# Designing a nanobody against a DUF3368 protein

The target is a DUF3368 domain-containing protein from Thermoanaerobacteraceae.

Target sequence: MRKVVANSTPLIILSNINKIKILEQLYGTIYVPFGVFEEVNFAGDFKNYDFIKIVNIKNKEAKQFFPVSLHKGEIEVMILAKEINADLCIIDDYLARKHAKNLGLTVTGTLGVLIKSTENCTMKS

Starting nanobody, numbered sequentially along the chain: QVQLQESGGGLVQAGGSLRLSCAVSGIIVSTNYMYWYRQAPGKQRELVAIIDRDGDTSYADSAKGRFTISRDNTKNTVYLQMDNLKPEDTAVYYCNASRGGSDYWGQGTQVTVSS

This is the structural model for those sequences.
């Protein structure tokens, strides 16, 4: 199975438009750093989805080497993605996406997820 | 008829230990994510620890290395072992589960750590 790590904003947007389950359909398990989950655990019903797996990052000292312009959740996504050899990171912020690509991570955003889900629906018909 | 009942709180000196229990009925702890939260006076309720369906655990930075969440599937009970307690850990501790779009909370158990 593909290992996919998600940031706060994609989770919130997809939940708000009642499309969160497409993450399970496209990717299976979604890995979420504990710091991201702290931000979103009251914003929606994310606790009810078995496909969301919450994980602590191990290398907390690596945070100090990230630019101060990056949000804590974004930094944790990138650290976790490196730790588990993630195949994909779901990140919307432009600067965070650019930094993740510079680290050699594969990145998509909320729009990319939605477009991909449409392609899968077309193939099923 | 989901019910969560915490116990094991009390007064303890700094450096001491407590073990909190959460007896659960109406859901099976091994098939649900189970959570511990805490709320200190005048503060927002904060997430402390998680145990997932696979038994994997994760912790807030303030709890890591000192607290251990666990479960006993035979007793349908969740635990929070708290070691090396600090006055900053003084709070009401809540057990929590979510199922079917509903969020279930226990009544809370008071933990007070004196210096």
């Amino acid at each position: 199975m593909r290992k996919v790590v998600a940031n706060s904003t994609p989770l919130i947007i997809l939940s708000n438009i009642n499309k969160i389950k497409i993450l399970e359909q496209l990717y299976g398990t979604i890995y979420v750093p504990f710091g991201v989950f702290e931000e979103v655990n009251f914003a929606g019903d994310f606790k009810n989805y078995d496909f969301i797996k919450i994980v602590n990052i191990k290398n907390k000292e690596a945070k100090q080497f990230f630019p101060v312009s990056l949000h804590k959740g974004e930094i944790e996504v990138m650290i976790l993605a490196k730790e588990i050899n993630a195949d994909l990171c779901i990140i919307d912020d432009y600067l965070a996406r650019k930094h993740a690509k510079n680290l050699g991570l594969t990145v998509t955003g909320t729009l990319g997820v939605l477009i991909k889900s449409t392609e899968n629906c077309t193939m099923k018909s | 008829q989901v019910q969560l009942q915490e116990s094991g709180g009390g007064l303890v000196q700094a450096g001491g230990s407590l073990r909190l229990s959460c007896a659960v009925s109406g859901i099976i702890v091994s098939t649900n994510y189970m959570y511990w939260y805490r709320q200190a006076p005048g503060k927002q309720r904060e997430l402390v620890a998680i145990i997932d369906r696979d038994g994997d655990t994760s912790y807030a930075d303030s709890a890591k290395g000192r607290f251990t969440i666990s479960r006993d599937n035979t007793k349908n009970t969740v635990y929070l072992q708290m070691d090396n307690l600090k006055p900053e850990d003084t709070a009401v501790y809540y057990c929590n589960a979510s199922r079917g779009g509903s969020d279930y909370w226990g009544q809370g158990t008071q933990v007070t750590v004196s210096s």

All structures and binding effects here come from calculation rather than experiment.

## Around target K47 and N48

What does Y35S/D52E/D103S do to the starting nanobody?

Prediction: The calculation strongly disfavors it. Originally, binder Y35 in CDR1 rests against target F37 and K47, while D52 in CDR2 and D103 in CDR3 form salt bridges with target K53 and K47, respectively. The variant cannot be placed reliably, so lost aromatic packing and charge pairing are only plausible causes.

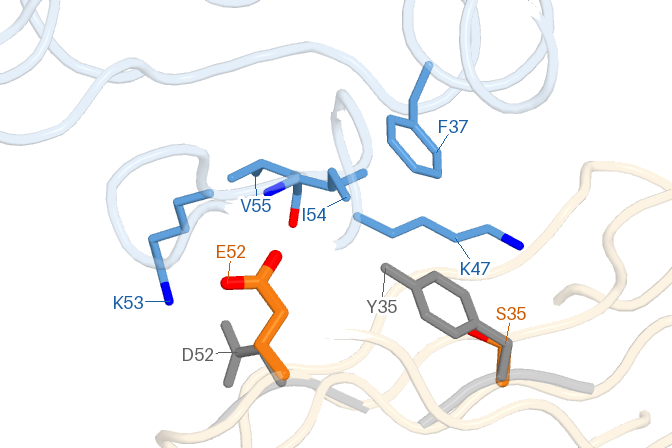
D52E and Y35S overlaid on the earlier pose near target F37, K47 and K53, with old side chains gray, new ones orange and target residues blue. The close-ups each come from a single predicted structure, whose polar contacts are dashed; the description keeps to bonds found in a majority of the models.

How does R53T/D103Y fare?

Prediction: It is predicted to impair binding severely. No trustworthy pose emerges, but both mutations remove a complementary charge: binder R53 pairs with target D50, and binder D103 with target K47.

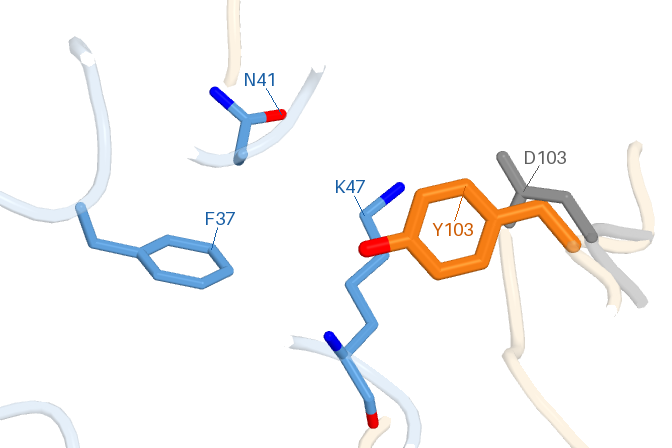
D103Y overlaid on the earlier pose beside target F37, N41 and K47.

What about S98N/R99Q/G101Q, all in CDR3?

Prediction: This variant is heavily disfavored. Binder N98 still touches target K47 and adds a backbone hydrogen bond to target N48, but positions 99 and 101 lose theirs. Glycine at 101 may allow a loop shape that glutamine resists.

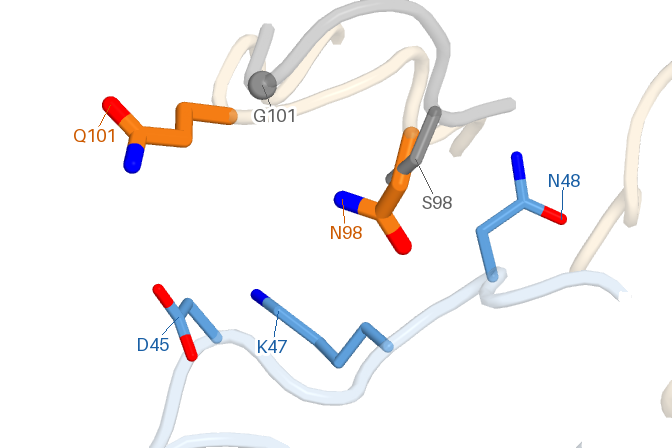
S98N and G101Q near target D45, K47 and N48.

## Target F34 and the neighboring strand

Does S58A/S98G make a difference?

Prediction: Computed binding is essentially unchanged. In CDR2, A58 retains serine's contact with target F34 and adds target V55, while binder G98 gives up packing against target K47. Gains and losses elsewhere may cancel: binder S102 picks up a backbone hydrogen bond to target N48, for example, while binder Y37 loses its bond to target N41.

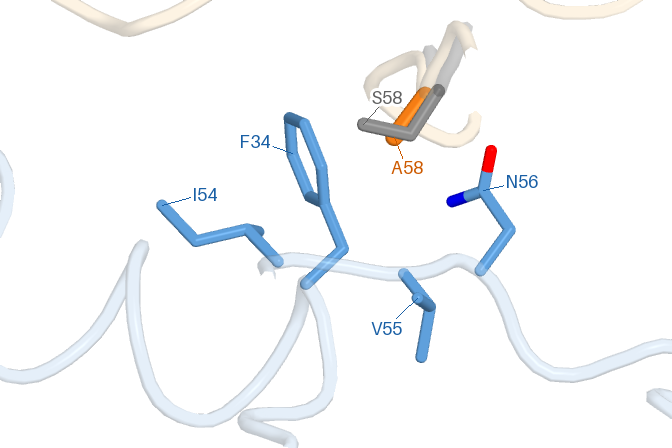
S58A among target F34, I54, V55 and N56.

What happens with Y33T/S58A/R99F?

Prediction: The combination is predicted to improve binding and becomes the current lead. Binder A58 again meets target F34 and V55, a nonpolar patch suited to its methyl group. Yet T33 loses the tyrosine's contacts with target I52 and I54, and F99 loses a backbone hydrogen bond to target N48. The contacts do not fully explain the gain, and no single mutation can claim it.

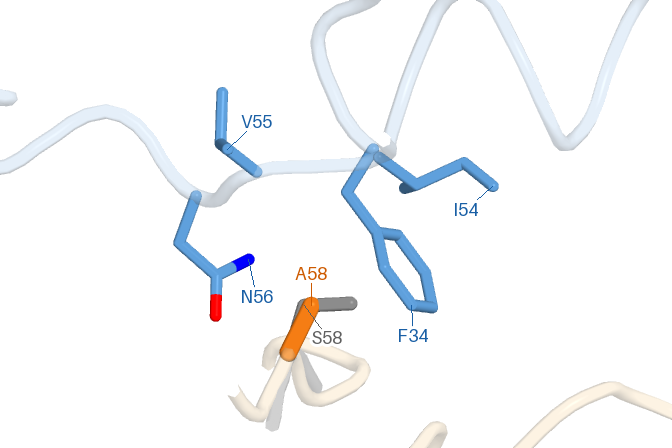
S58A with target F34, I54, V55 and N56.

How does this lead respond to D52Y/N96E/G101T?

Prediction: The calculation disfavors the change by a wide margin, yielding no dependable pose. Tyrosine removes the charge that pairs with target K53. The other mutations may disturb hydrogen bonds from binder N96 to target K47 and from the binder's G101 backbone to target N48.

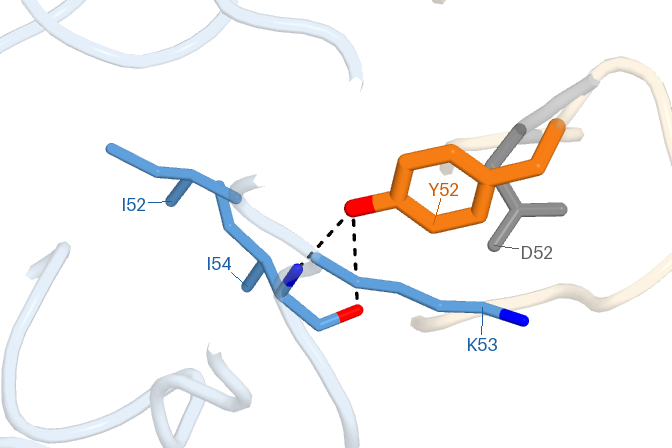
D52Y beside target I52, K53 and I54.

What follows from Y35V/A58F?

Prediction: The pair is predicted to impair binding. The nanobody shifts, and neither new residue holds a steady contact, so their packing against target F37, K47, F34 and V55 disappears. Valine may be too short for its site, or phenylalanine too bulky for the space alanine fills.

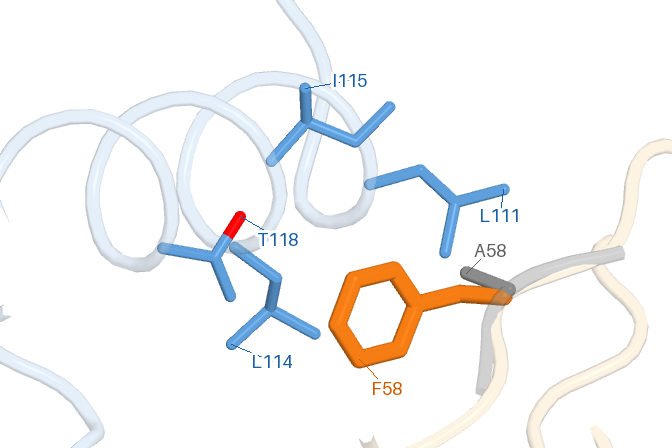
A58F, with the old binder overlaid on the new pose, near target L111, L114, I115 and T118.

## The charged contacts of CDR2 and CDR3

Where does D52P/F99A leave the design?

Prediction: It is disfavored relative to the current lead. Binder position 52 loses its salt bridge to target K53, as do binder D54 and D56, suggesting that proline disturbs the whole acidic turn. Position 99 only grazes target N48 with either side chain.

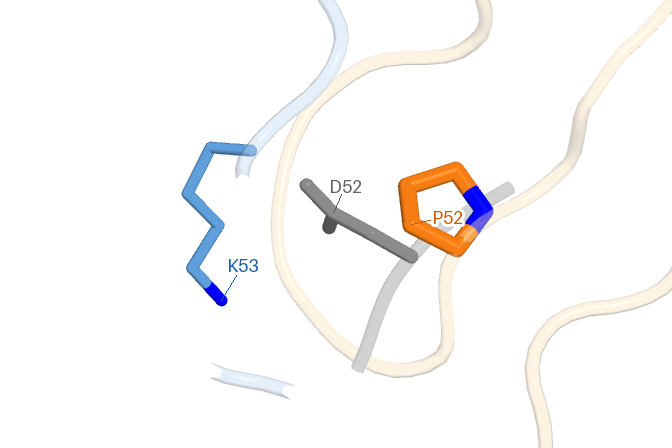
D52P next to target K53.

What is the effect of D54E/N96R/S98R?

Prediction: Binding is predicted to be greatly impaired. Binder E54 preserves the bridge to target K53, but R96 hydrogen bonds to target N41 in place of K47. Although binder R98 still lies against target K47, binder Y35 no longer does. Placing arginines around a lysine probably brings both crowding and repulsion.

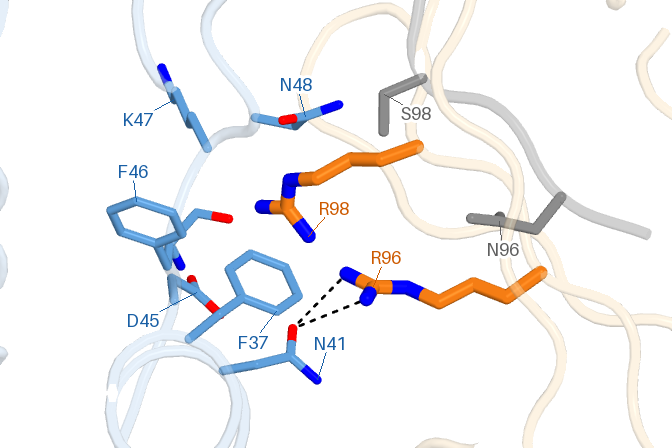
S98R and N96R around target F37, N41, K47 and N48.

How does D56S/Y59W/F99V compare?

Prediction: The calculation disfavors it. Binder S56 offers target K53 a hydrogen bond in place of a salt bridge and packing, probably a poorer match. Binder W59 adds packing against target N56, and V99 remains peripheral, while target N48 trades its hydrogen bond with binder G101 for one with S98.

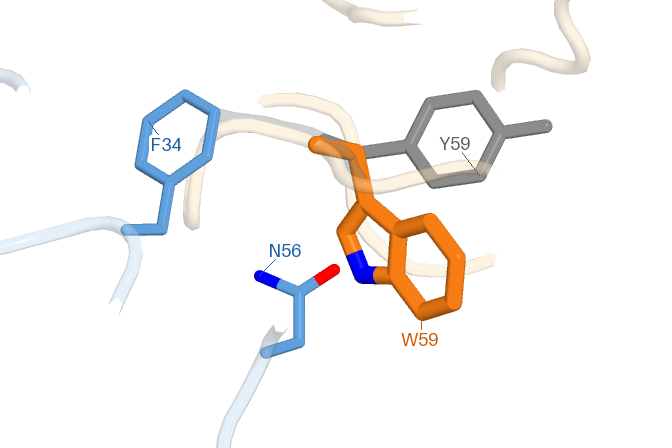
Y59W beside target F34 and N56.

## The loops facing target K47, N48 and D50

What comes of F99R/G101S?

Prediction: It is strongly disfavored, and its binding geometry is uncertain. Since R99 merely restores the starting residue, suspicion falls on replacing binder G101, whose backbone bonds to target N48, though that mutation is not tested alone.

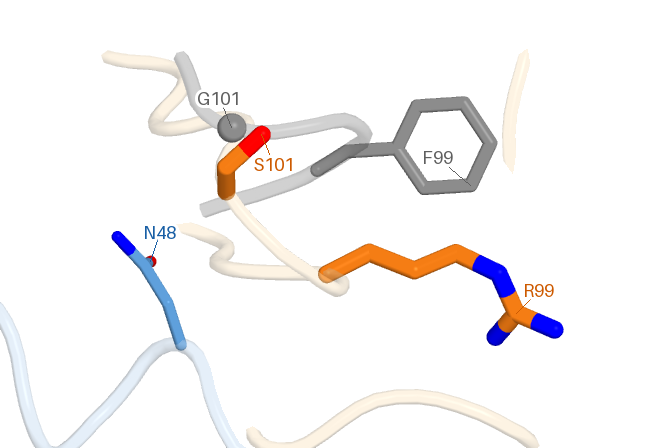
G101S and F99R near target N48.

How is Y35R/D54G/Y59G received?

Prediction: These mutations are predicted to impair binding sharply. Binder R35 exchanges aromatic packing against target F37 and K47 for a hydrogen bond to that lysine's backbone, and binder N96 and S98 lose their hold on the lysine. G54 forfeits the bridge to target K53, whereas G59 keeps the backbone bond to target N56.

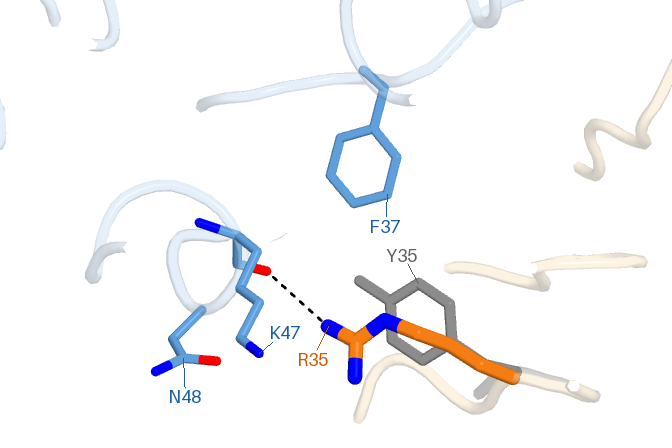
Y35R with target F37, K47 and N48.

What does T31N/R53K bring?

Prediction: The calculation favors it, and both mutations join the current lead. Position 31 in CDR1 has no stable target contact before or after. Binder K53 packs and pairs with target D50 just as arginine does, so the contacts leave this gain unexplained.

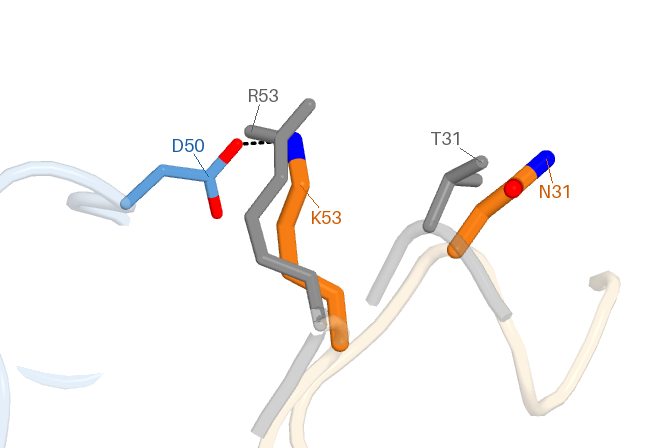
R53K and T31N shown with target D50.

What about I50F/G101Q?

Prediction: The variant is heavily disfavored, with no reliable placement on the target. In the current lead, binder I50 fits against target F34 and I54. A phenyl ring may overfill that space, and glutamine may distort the CDR3 backbone beside target N48.

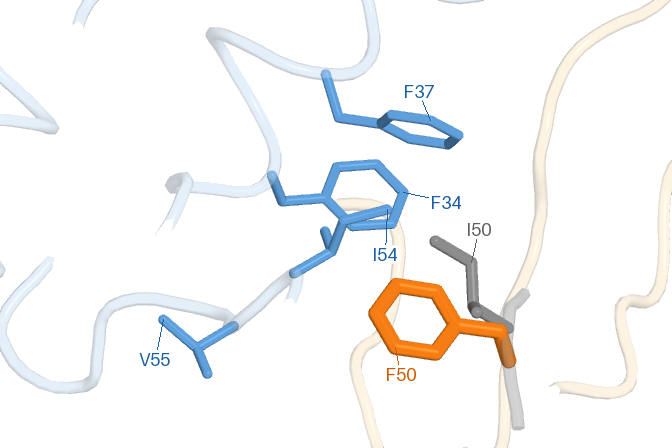
I50F among target F34, F37, I54 and V55.

How does Y35R/Y59N perform?

Prediction: It is predicted to impair binding substantially. Binder N59 keeps the backbone bond to target N56. R35 again loses tyrosine's packing and bonds to the backbone of target K47, while binder N96 and S98 disengage from that lysine. The repeated pattern suggests that a flexible cation is a poor substitute for this ring.

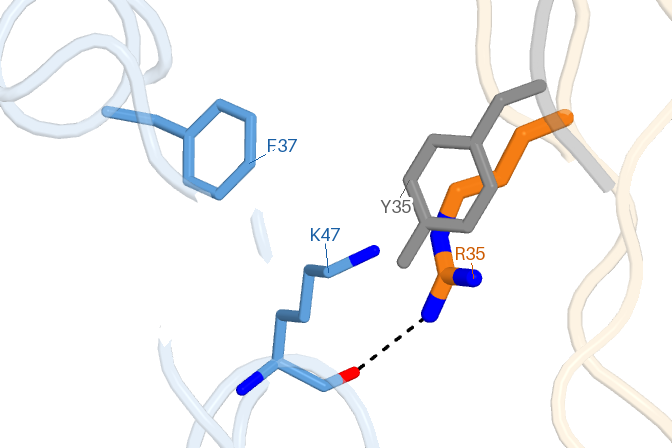
Y35R beside target F37 and K47.

What happens with S98G/S102H?

Prediction: The pair is favored by the calculation and becomes the current lead. Binder G98 only brushes target K47, where serine packed, but the backbones of binder F99, G100 and H102 gain hydrogen bonds to target N48. Glycine may let CDR3 settle around that asparagine. Still, S98G brings no net benefit in the earlier S58A/S98G variant, so histidine or the surrounding sequence may matter too.

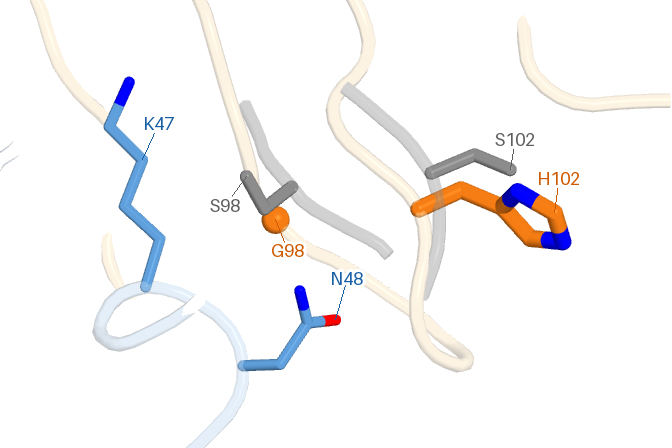
S98G and S102H near target K47 and N48.

## The whole interface

The best design carries T31N/Y33T/R53K/S58A/S98G/R99F/S102H and is predicted to bind far better than the starting nanobody.

Final sequence: QVQLQESGGGLVQAGGSLRLSCAVSGIIVSNNTMYWYRQAPGKQRELVAIIDKDGDTAYADSAKGRFTISRDNTKNTVYLQMDNLKPEDTAVYYCNAGFGGHDYWGQGTQVTVSS

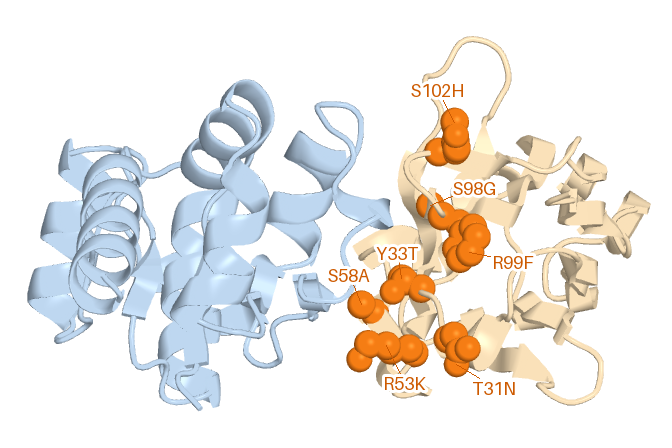
The final complex, with the target pale blue, the binder pale orange and side chains that differ from the start as orange spheres.

The predictions favor a binder that meets the target's exposed phenylalanines with well-sized nonpolar groups. Binder L47, I50, A58 and A60 cover target F34, binder Y35 and L47 meet target F37, and framework Y37 and W105 rest against target F42.

They also favor complementary charges: binder D52, D54 and D56 around target K53, binder D61 opposite target K60, and a lysine near target D50. Target K47 takes a salt bridge from binder D103 and hydrogen bonds from binder Y37 and N96. Target N48 is held by the backbone of binder residues 99 to 102, in a glycine-rich loop.

The calculations disfavor variants that replace binder Y35 or G101, remove the lysine-facing acids, put phenylalanine at 50 or 58, or bring arginine close to target K47. Because mutations always arrive in groups, these are patterns across variants, and each residue's share remains an inference.